The site on this DUF982 domain-containing protein from Labrys poses a mixed chemical problem. Its helices expose hydrophobic side chains, while arginines, asparagines and loop backbone lie close by. An antibody Fv has to cover the greasy surface without leaving those polar groups short of partners.

Target: MHVHIWSSPVRLKNGAGQPRIIATTEEAANFLLLNWPIETGEKFVEARRACLDVVNGIRPPDDARQAFIDACEEAGLSVVS

Starting Fv: VH: QVQLVQSGSELKKPGASVKVSCKASEYTFTNNNINWVKQAPGQGFEWMGWIDADLGKATYAQGFTGRFVFSLDTSVSTAYLQISSLKAEDTATYYCANLTDRGLEYWGQGTTVTVSS VL: DVVMTQTPPSLPVNPGEPASISCRSSQSVLLSKDNTMLHWYLQKPGQSPQLLIYKVSNRFSGVPDRFSGSGSGTDFTLKISWVEAEDVGVYFCSQILHKPITFGGGTKLEIK

Here is the predicted structure of the unmutated complex.
Amino acid sequence: MHVHIWSSPVRLKNGAGQPRIIATTEEAANFLLLNWPIETGEKFVEARRACLDVVNGIRPPDDARQAFIDACEEAGLSVVS
Amino acid sequence: QVQLVQSGSELKKPGASVKVSCKASEYTFTNNNINWVKQAPGQGFEWMGWIDADLGKATYAQGFTGRFVFSLDTSVSTAYLQISSLKAEDTATYYCANLTDRGLEYWGQGTTVTVSS
Amino acid sequence: DVVMTQTPPSLPVNPGEPASISCRSSQSVLLSKDNTMLHWYLQKPGQSPQLLIYKVSNRFSGVPDRFSGSGSGTDFTLKISWVEAEDVGVYFCSQILHKPITFGGGTKLEIK
Repeated sequence: MHVHIWSSPVRLKNGAGQPRIIATTEEAANFLLLNWPIETGEKFVEARRACLDVVNGIRPPDDARQAFIDACEEAGLSVVS
Repeated sequence: QVQLVQSGSELKKPGASVKVSCKASEYTFTNNNINWVKQAPGQGFEWMGWIDADLGKATYAQGFTGRFVFSLDTSVSTAYLQISSLKAEDTATYYCANLTDRGLEYWGQGTTVTVSS
Repeated sequence: DVVMTQTPPSLPVNPGEPASISCRSSQSVLLSKDNTMLHWYLQKPGQSPQLLIYKVSNRFSGVPDRFSGSGSGTDFTLKISWVEAEDVGVYFCSQILHKPITFGGGTKLEIK
């Protein structure tokens, strides 16, 4: 199985620490599963779906990247790049 | 091997506060989560919520949004659970644990907080 | 919240006999194909819980092959092909797909 690497990583701003770096669809899917707040919205649902579609070969990896960014913005996570 | 080592058990009076520590001892805290779980005497488990060890953001389950505070000191790879205004119903063993897609994979040894007058 | 219902709450067995524990979730815990977020833990007397089986049927490192998990949909089973004295403790199922993370009420395994 191949890791679905994005064209560029997403960096999440951390106050005092190093940026959290998400560079693959698999990393994003794990972050959405393990590190998301209880309340979710439309962008969270789309991000989870996009990650599944990428892993199943239906969508290009960068679709999951953009959907993940949108979910981060919905959740109030600061995307640096 | 990941180890989560918690502070020692505490005996407290109602209205006091307690701060439980959870230190990761063979592992950096980067890209980790710390979940907190309550086990009242003779009962099962209640997930209390978690803190993102990288981002420092805490999320609390319903019922734990008031008197409970999760925090971090990344310089010593330690997470904390603080409970204020202790009540008798807070008597329990509190665990820290690391969550992966395999579940709560690594557990601290637990810290028993006993609240009695 | 996803309710995890375990049966039986108490399970006395003779050494060398099989044991079976049931867990039912009130909602699907399926994340994706082959990724059902249902896990089993053992809490031995005086100890913290330890992961036993993950994703329905996968044994965690160091878990003897006499432990097996199965199930589909919302119905799951943990089996011990033959019970040994070291198996005594409380068994819990749990799901992590939905927040809050929830646990079954536990099954206390005892030697008769």

Numbering runs sequentially along each chain. Antibody residues are marked heavy-chain or light-chain. All structures and binding effects here are inferred by computation, and none is measured.

## Variant 1

Heavy-chain D101E with light-chain S32I is predicted to bind about as well as the start, which remains the running best. In CDR-L1, serine only grazes target L52, whereas isoleucine lies against target E26, A29, C51 and V55. The longer CDR-H3 acid stays peripheral. The contacts do not explain why the added packing brings no net gain.

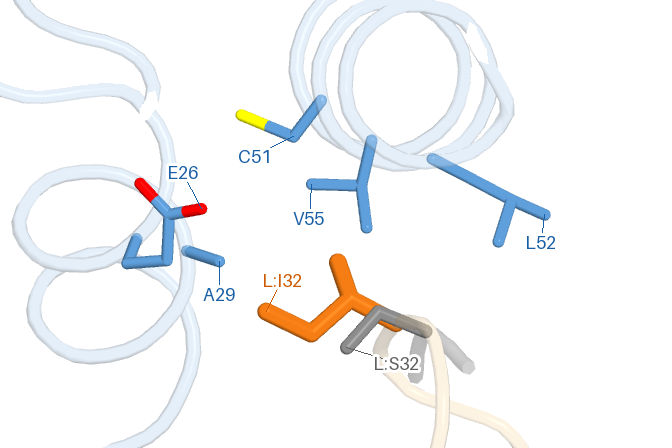
Light-chain S32I near target A29, C51 and V55, with the old binder overlaid on the new pose (old side chain gray, new orange, target blue). Only one of the repeated predictions is pictured each time, with dashes for its possible hydrogen bonds; the discussion ignores those that don't recur across predictions.

## Variant 2

Heavy-chain W50Y is expected to enhance affinity greatly and becomes the running best. Both rings rest on target N35 from CDR-H2, but tyrosine also hydrogen-bonds to the backbone of target N35 and W36. Heavy-chain D52 gains a bond to target N35, and heavy-chain D54 pairs backbones with target Q18, although heavy-chain N31 loses its bond to target R20. The smaller ring probably lets the whole loop settle.

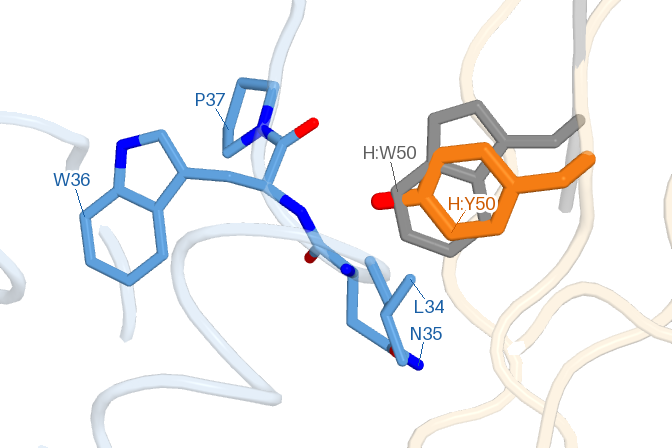
Heavy-chain W50Y beside target N35 and W36.

## Variant 3

With heavy-chain L55R and L99G, the Fv is predicted to bind far worse. The CDR-H2 leucine nestles among target L12, K13, N14, R20 and F31, and the CDR-H3 leucine covers target L34. The variant cannot be placed reliably. A positive charge near target R20 and the loss of hydrophobic bulk are both plausible causes.

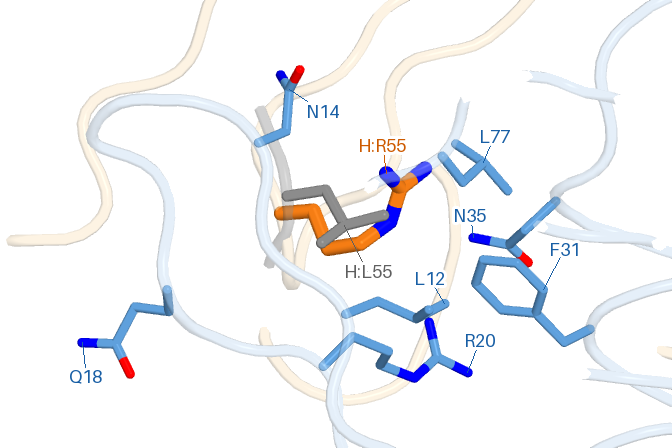
Heavy-chain L55R overlaid on the earlier pose, near target L12, R20 and F31.

## Variant 4

Heavy-chain L55A plus light-chain L97N is expected to reduce affinity sharply. Alanine leaves the leucine's pocket, merely brushing target N14, and neighboring bonds to target N35 and Q18 disappear. The CDR-L3 asparagine turns a faint contact with target R48 into hydrogen bonding, apparently too little to compensate.

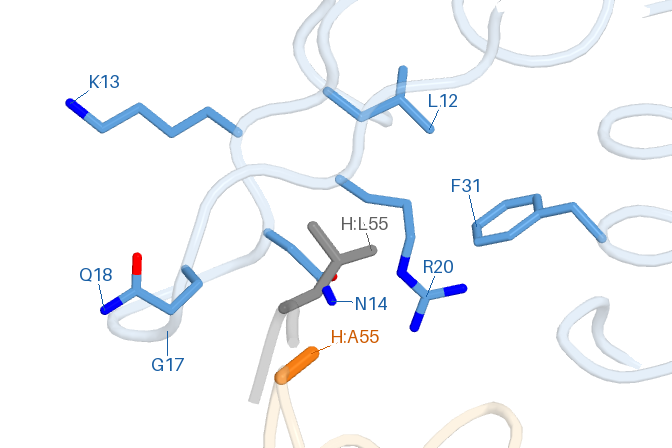
Heavy-chain L55A among target L12, N14, R20 and F31.

## Variant 5

Heavy-chain N33A and D101I give a variant predicted to bind much worse. The original residues, in CDR-H1 and CDR-H3, only skim the surface around target L34, and no dependable pose emerges without them. Such faint contacts do not explain the loss.

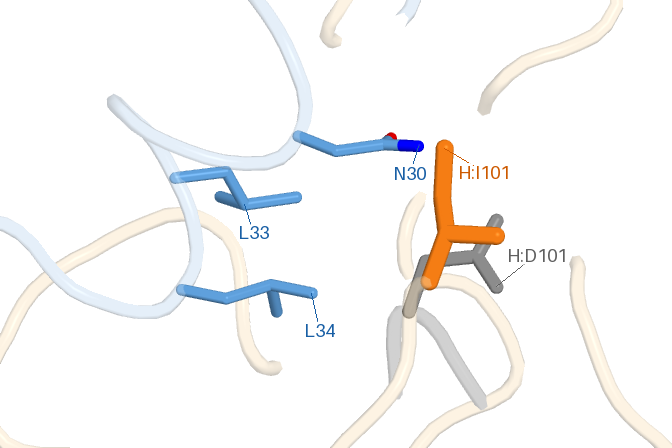
Heavy-chain D101I near target N30, L33 and L34.

## Variant 6

Pairing heavy-chain D101I with light-chain S32V is expected to reduce affinity greatly. Isoleucine now meets target N30, and valine adds target V55 to serine's contact with target L52. However, CDR-H2 loses its bonds to target N35 and Q18, which may outweigh the new packing.

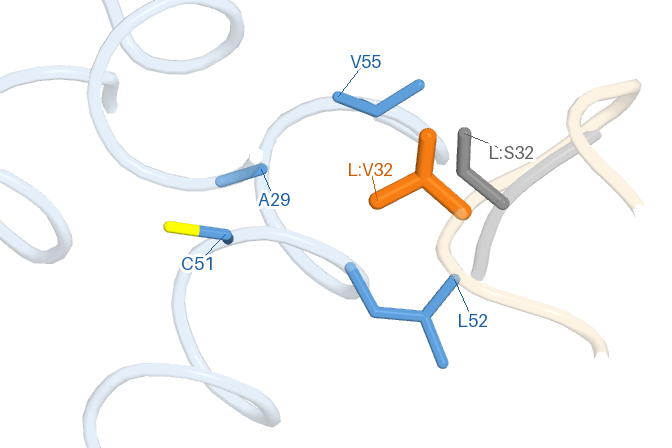
Light-chain S32V near target L52 and V55, with the old binder overlaid on the new pose.

## Variant 7

Heavy-chain N31E, N32H and G56K with light-chain L97V are predicted to make the Fv bind worse. The CDR-H1 substitutions give up packing against target L34 and a backbone hydrogen bond with target N35. Lysine reaches target G17 and the valine backbone bonds to target R48, but seemingly neither offsets the looser CDR-H1.

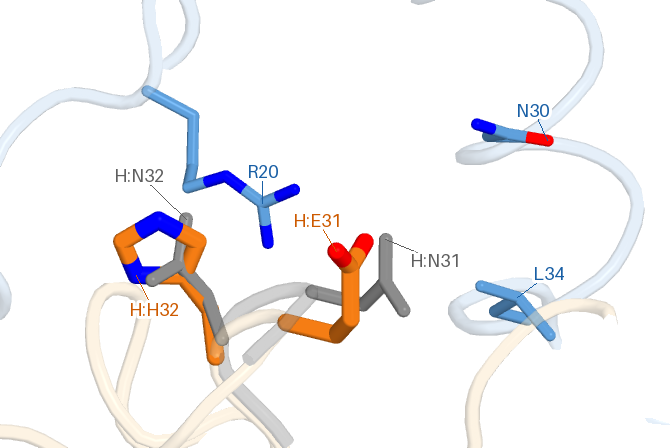
Heavy-chain N31E and N32H near target R20, N30 and L34.

## Variant 8

The combination of heavy-chain Y50L, D52L and G56F with light-chain K99F is predicted to bind far worse. The pose shifts. Heavy-chain position 52 trades its salt bridge to target R20 and bond to target N35 for packing against target L33 and L52, while heavy-chain L50 and F56 find no lasting partner. Light-chain F99 touches target L33 without lysine's hydrogen bond. Lost polar anchors may explain the move.

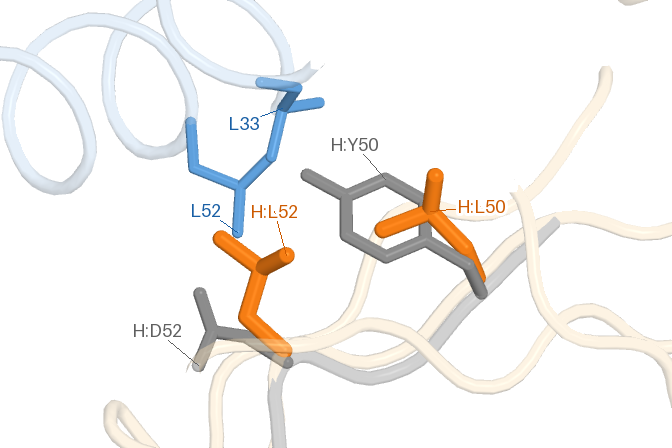
Heavy-chain D52L and Y50L with target L33 and L52, the old binder overlaid on the new pose.

## Variant 9

Heavy-chain N31D with the reversion Y50W is expected to reduce affinity steeply. Aspartate lets go of target L34, and tryptophan touches target N35 without tyrosine's hydrogen bonds. Heavy-chain D52 also loses its links to target R20 and N35, consistent with the large ring unsettling CDR-H2.

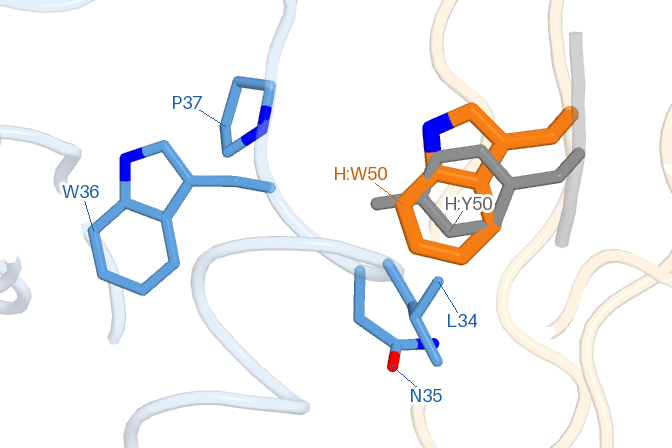
Heavy-chain Y50W beside target N35 and W36.

## Variant 10

After heavy-chain D52F and D54H, the Fv is predicted to bind much worse. Phenylalanine lies against target F31 and N35, and histidine bonds to target K13 and N14. These contacts replace the salt bridge to target R20 and the bonds to target N35 and Q18, suggesting that the arginine is better served by acids.

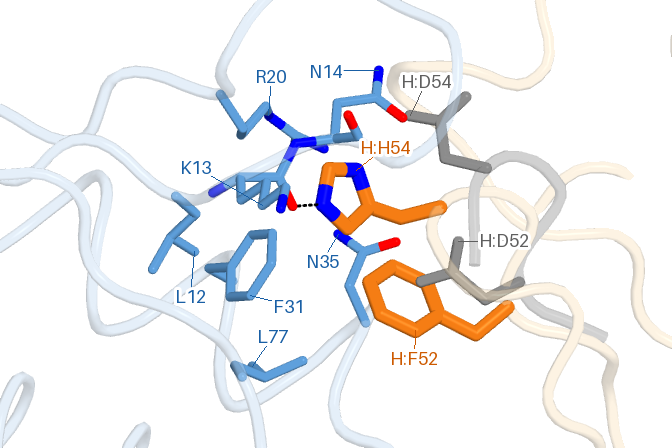
Heavy-chain D52F and D54H near target N14, R20 and N35, with the old binder overlaid on the new pose.

## Variant 11

Heavy-chain N32D and light-chain L97F are together expected to reduce affinity. Phenylalanine gains packing and a backbone hydrogen bond with target R48, which leucine hardly reaches. Aspartate, though, drops the backbone bond with target N35, and heavy-chain contacts with target L34, Q18 and L12 fade. The heavy-chain losses probably dominate.

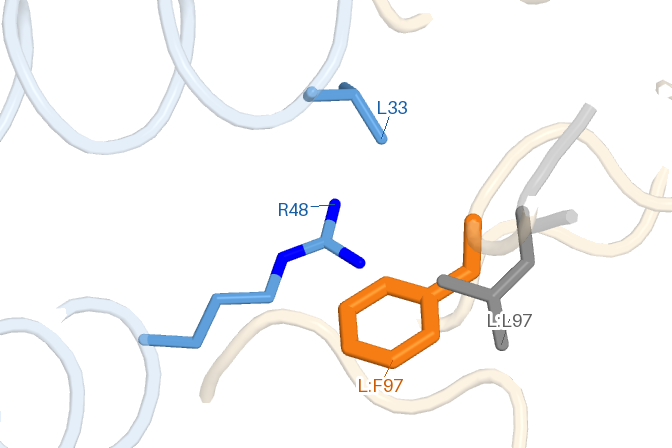
Light-chain L97F beside target L33 and R48.

## Variant 12

Heavy-chain L55G alone is predicted to bind worse. Glycine has no side chain to fill the pocket by target L12 and F31, and retains only a glancing contact with target N14. Nearby bonds to target W36 and Q18 also go. This isolates the leucine's value, which probably combines packing with steadying the loop.

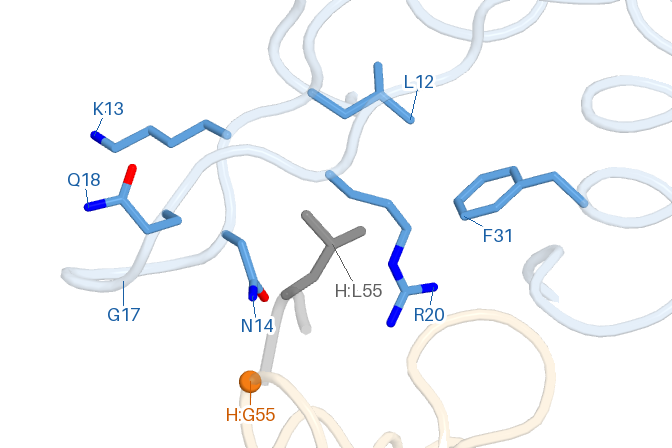
Heavy-chain L55G among target L12, N14, R20 and F31.

## Variant 13

Heavy-chain D52Y with L99P is expected to reduce affinity severely. The substitutions remove the acid that engages target R20 and N35 and the leucine over target L34. Proline could also distort CDR-H3, but the placement is too uncertain to read new contacts.

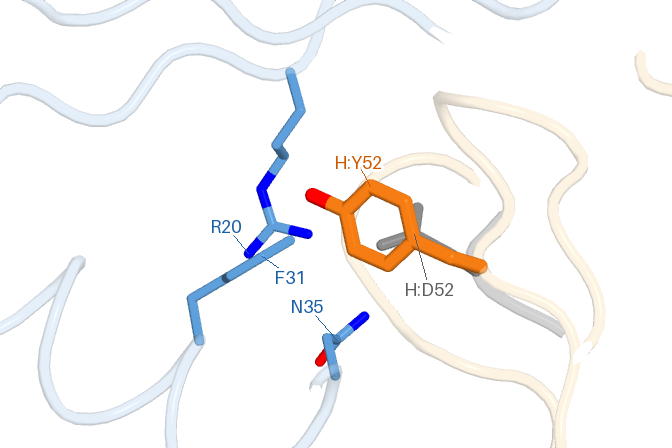
Heavy-chain D52Y overlaid on the earlier pose, near target R20, F31 and N35.

## Variant 14

The variant with heavy-chain L55W and light-chain L97Q is predicted to bind far worse. Tryptophan occupies the pocket and reaches target L77, but the loop's backbone bonds to target N14 and Q18 vanish. Glutamine gains hydrogen bonding to target R48. The bulky ring may hold CDR-H2 off the target backbone.

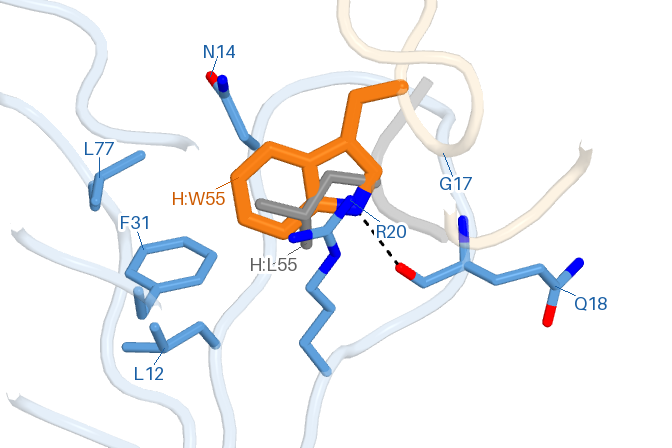
Heavy-chain L55W among target N14, Q18, F31 and L77.

## Variant 15

Heavy-chain Y50L and G56L are expected to enhance affinity, and both enter the running best. Heavy-chain L50 still rests on target N35 but gives up tyrosine's hydrogen bonds. Heavy-chain L56 covers target G17, where glycine only skimmed target N14. Heavy-chain N33 gains a bond to target N35, as does the light-chain L97 backbone to target R48.

Neither substitution can take sole credit, but tyrosine's hydroxyl looks dispensable here. Heavy-chain Y50L also appears in variant 8, so its companions there probably account for that loss.

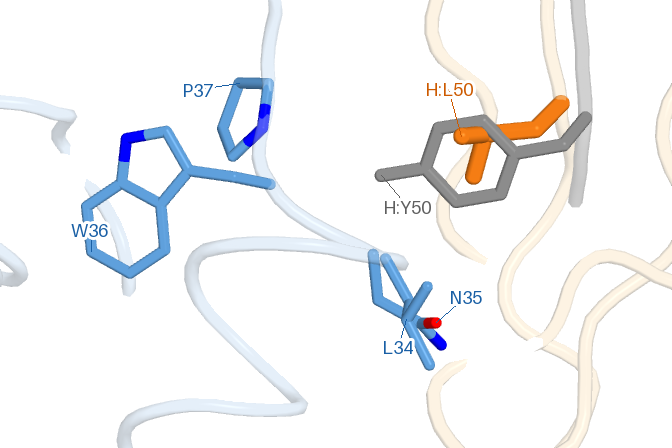
Heavy-chain Y50L beside target N35 and W36.

## Variant 16

Carrying heavy-chain N33D, L55Y and L56I plus light-chain L31I, the Fv is predicted to bind much worse. Aspartate keeps the bond to target N35, and light-chain I31 moves onto target L33. Tyrosine stays in the pocket but loses the backbone bond to target N14, while heavy-chain I56 leaves target G17. The pairing with target Q18 also breaks, again suggesting a poorly seated CDR-H2.

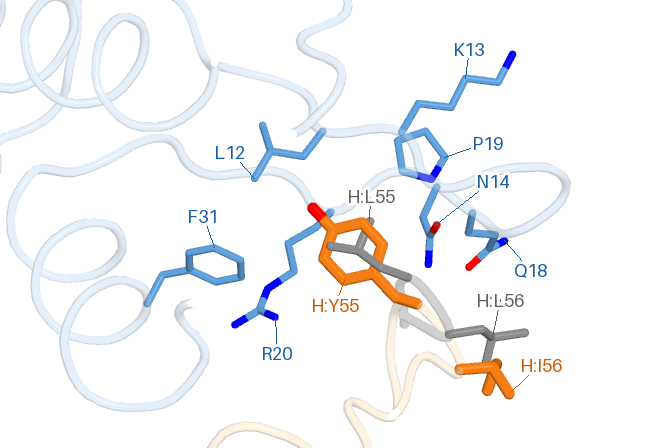
Heavy-chain L55Y and L56I near target N14, Q18, R20 and F31.

## Variant 17

Heavy-chain T100Y leaves predicted affinity essentially unchanged and is not kept. Threonine and tyrosine alike just graze target L34 from CDR-H3, so the ring seems to find nothing new to cover. Light-chain M37 slips off target L33.

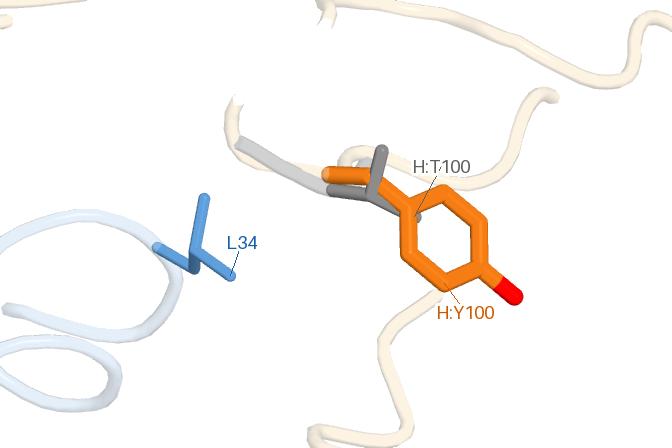
Heavy-chain T100Y near target L34.

## Variant 18

Heavy-chain K57I with light-chain L31W, M37Y and L97F is predicted to bind better and becomes the running best. In CDR-L1, tryptophan replaces leucine's faint contacts with packing against target A29, C51 and L52 and a hydrogen bond to the target R48 backbone. Light-chain F97 keeps its backbone bond to that arginine and now lies against it too. Light-chain Y37 covers target L33 as methionine did, and heavy-chain I57 keeps target N14 but releases target L77. The new aromatic contacts are the likeliest source of the gain, though none is tested alone.

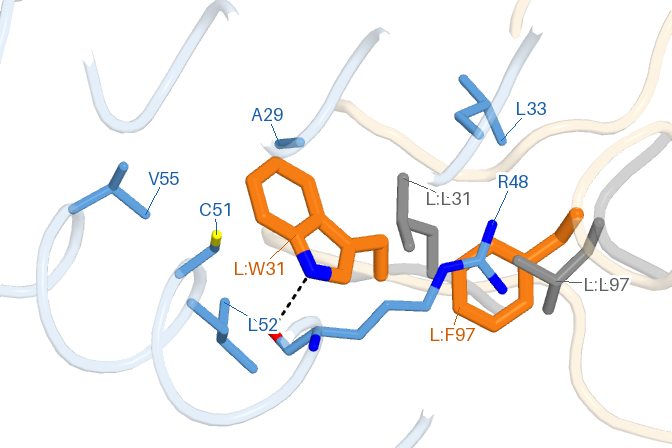
Light-chain L31W and L97F near target A29, R48, C51 and L52.

## What the predictions favor

Variant 18 is the best design overall and is predicted to bind far better than the start, with a confidently modelled interface. It carries heavy-chain W50L, G56L and K57I and light-chain L31W, M37Y and L97F.

Final Fv: VH: QVQLVQSGSELKKPGASVKVSCKASEYTFTNNNINWVKQAPGQGFEWMGLIDADLLIATYAQGFTGRFVFSLDTSVSTAYLQISSLKAEDTATYYCANLTDRGLEYWGQGTTVTVSS VL: DVVMTQTPPSLPVNPGEPASISCRSSQSVLWSKDNTYLHWYLQKPGQSPQLLIYKVSNRFSGVPDRFSGSGSGTDFTLKISWVEAEDVGVYFCSQIFHKPITFGGGTKLEIK

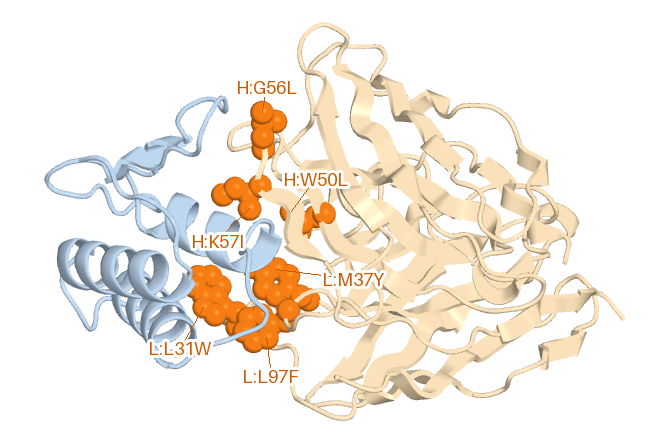
The final complex, with the target pale blue, the binder pale orange and side chains that differ from the start as orange spheres.

The predictions favor a closely seated CDR-H2. Heavy-chain D52 and D54 supply acids for target R20, along with hydrogen bonds to target N35 and the Q18 backbone. Heavy-chain position 55 prefers leucine, which fills the pocket by target L12 and F31 while its backbone reaches target N14. At heavy-chain position 50, tyrosine is preferred to tryptophan, as is leucine when accompanied by heavy-chain L56.

Around this core, the favored designs keep the neutral amides of heavy-chain N31, N32 and N33 and the hydrophobic heavy-chain L99 beside target L34 and N35. Aromatics at light-chain positions 31, 37 and 97 appear, as a group, to suit the helical face.

The changes to avoid are small, charged or aromatic replacements for heavy-chain L55, removal of the CDR-H2 acids, new acids in CDR-H1 and isoleucine at heavy-chain position 101, although most of this evidence comes from combined substitutions. Extra packing is consistently disfavored when it comes with the loss of the backbone pairing between CDR-H2 and target Q18.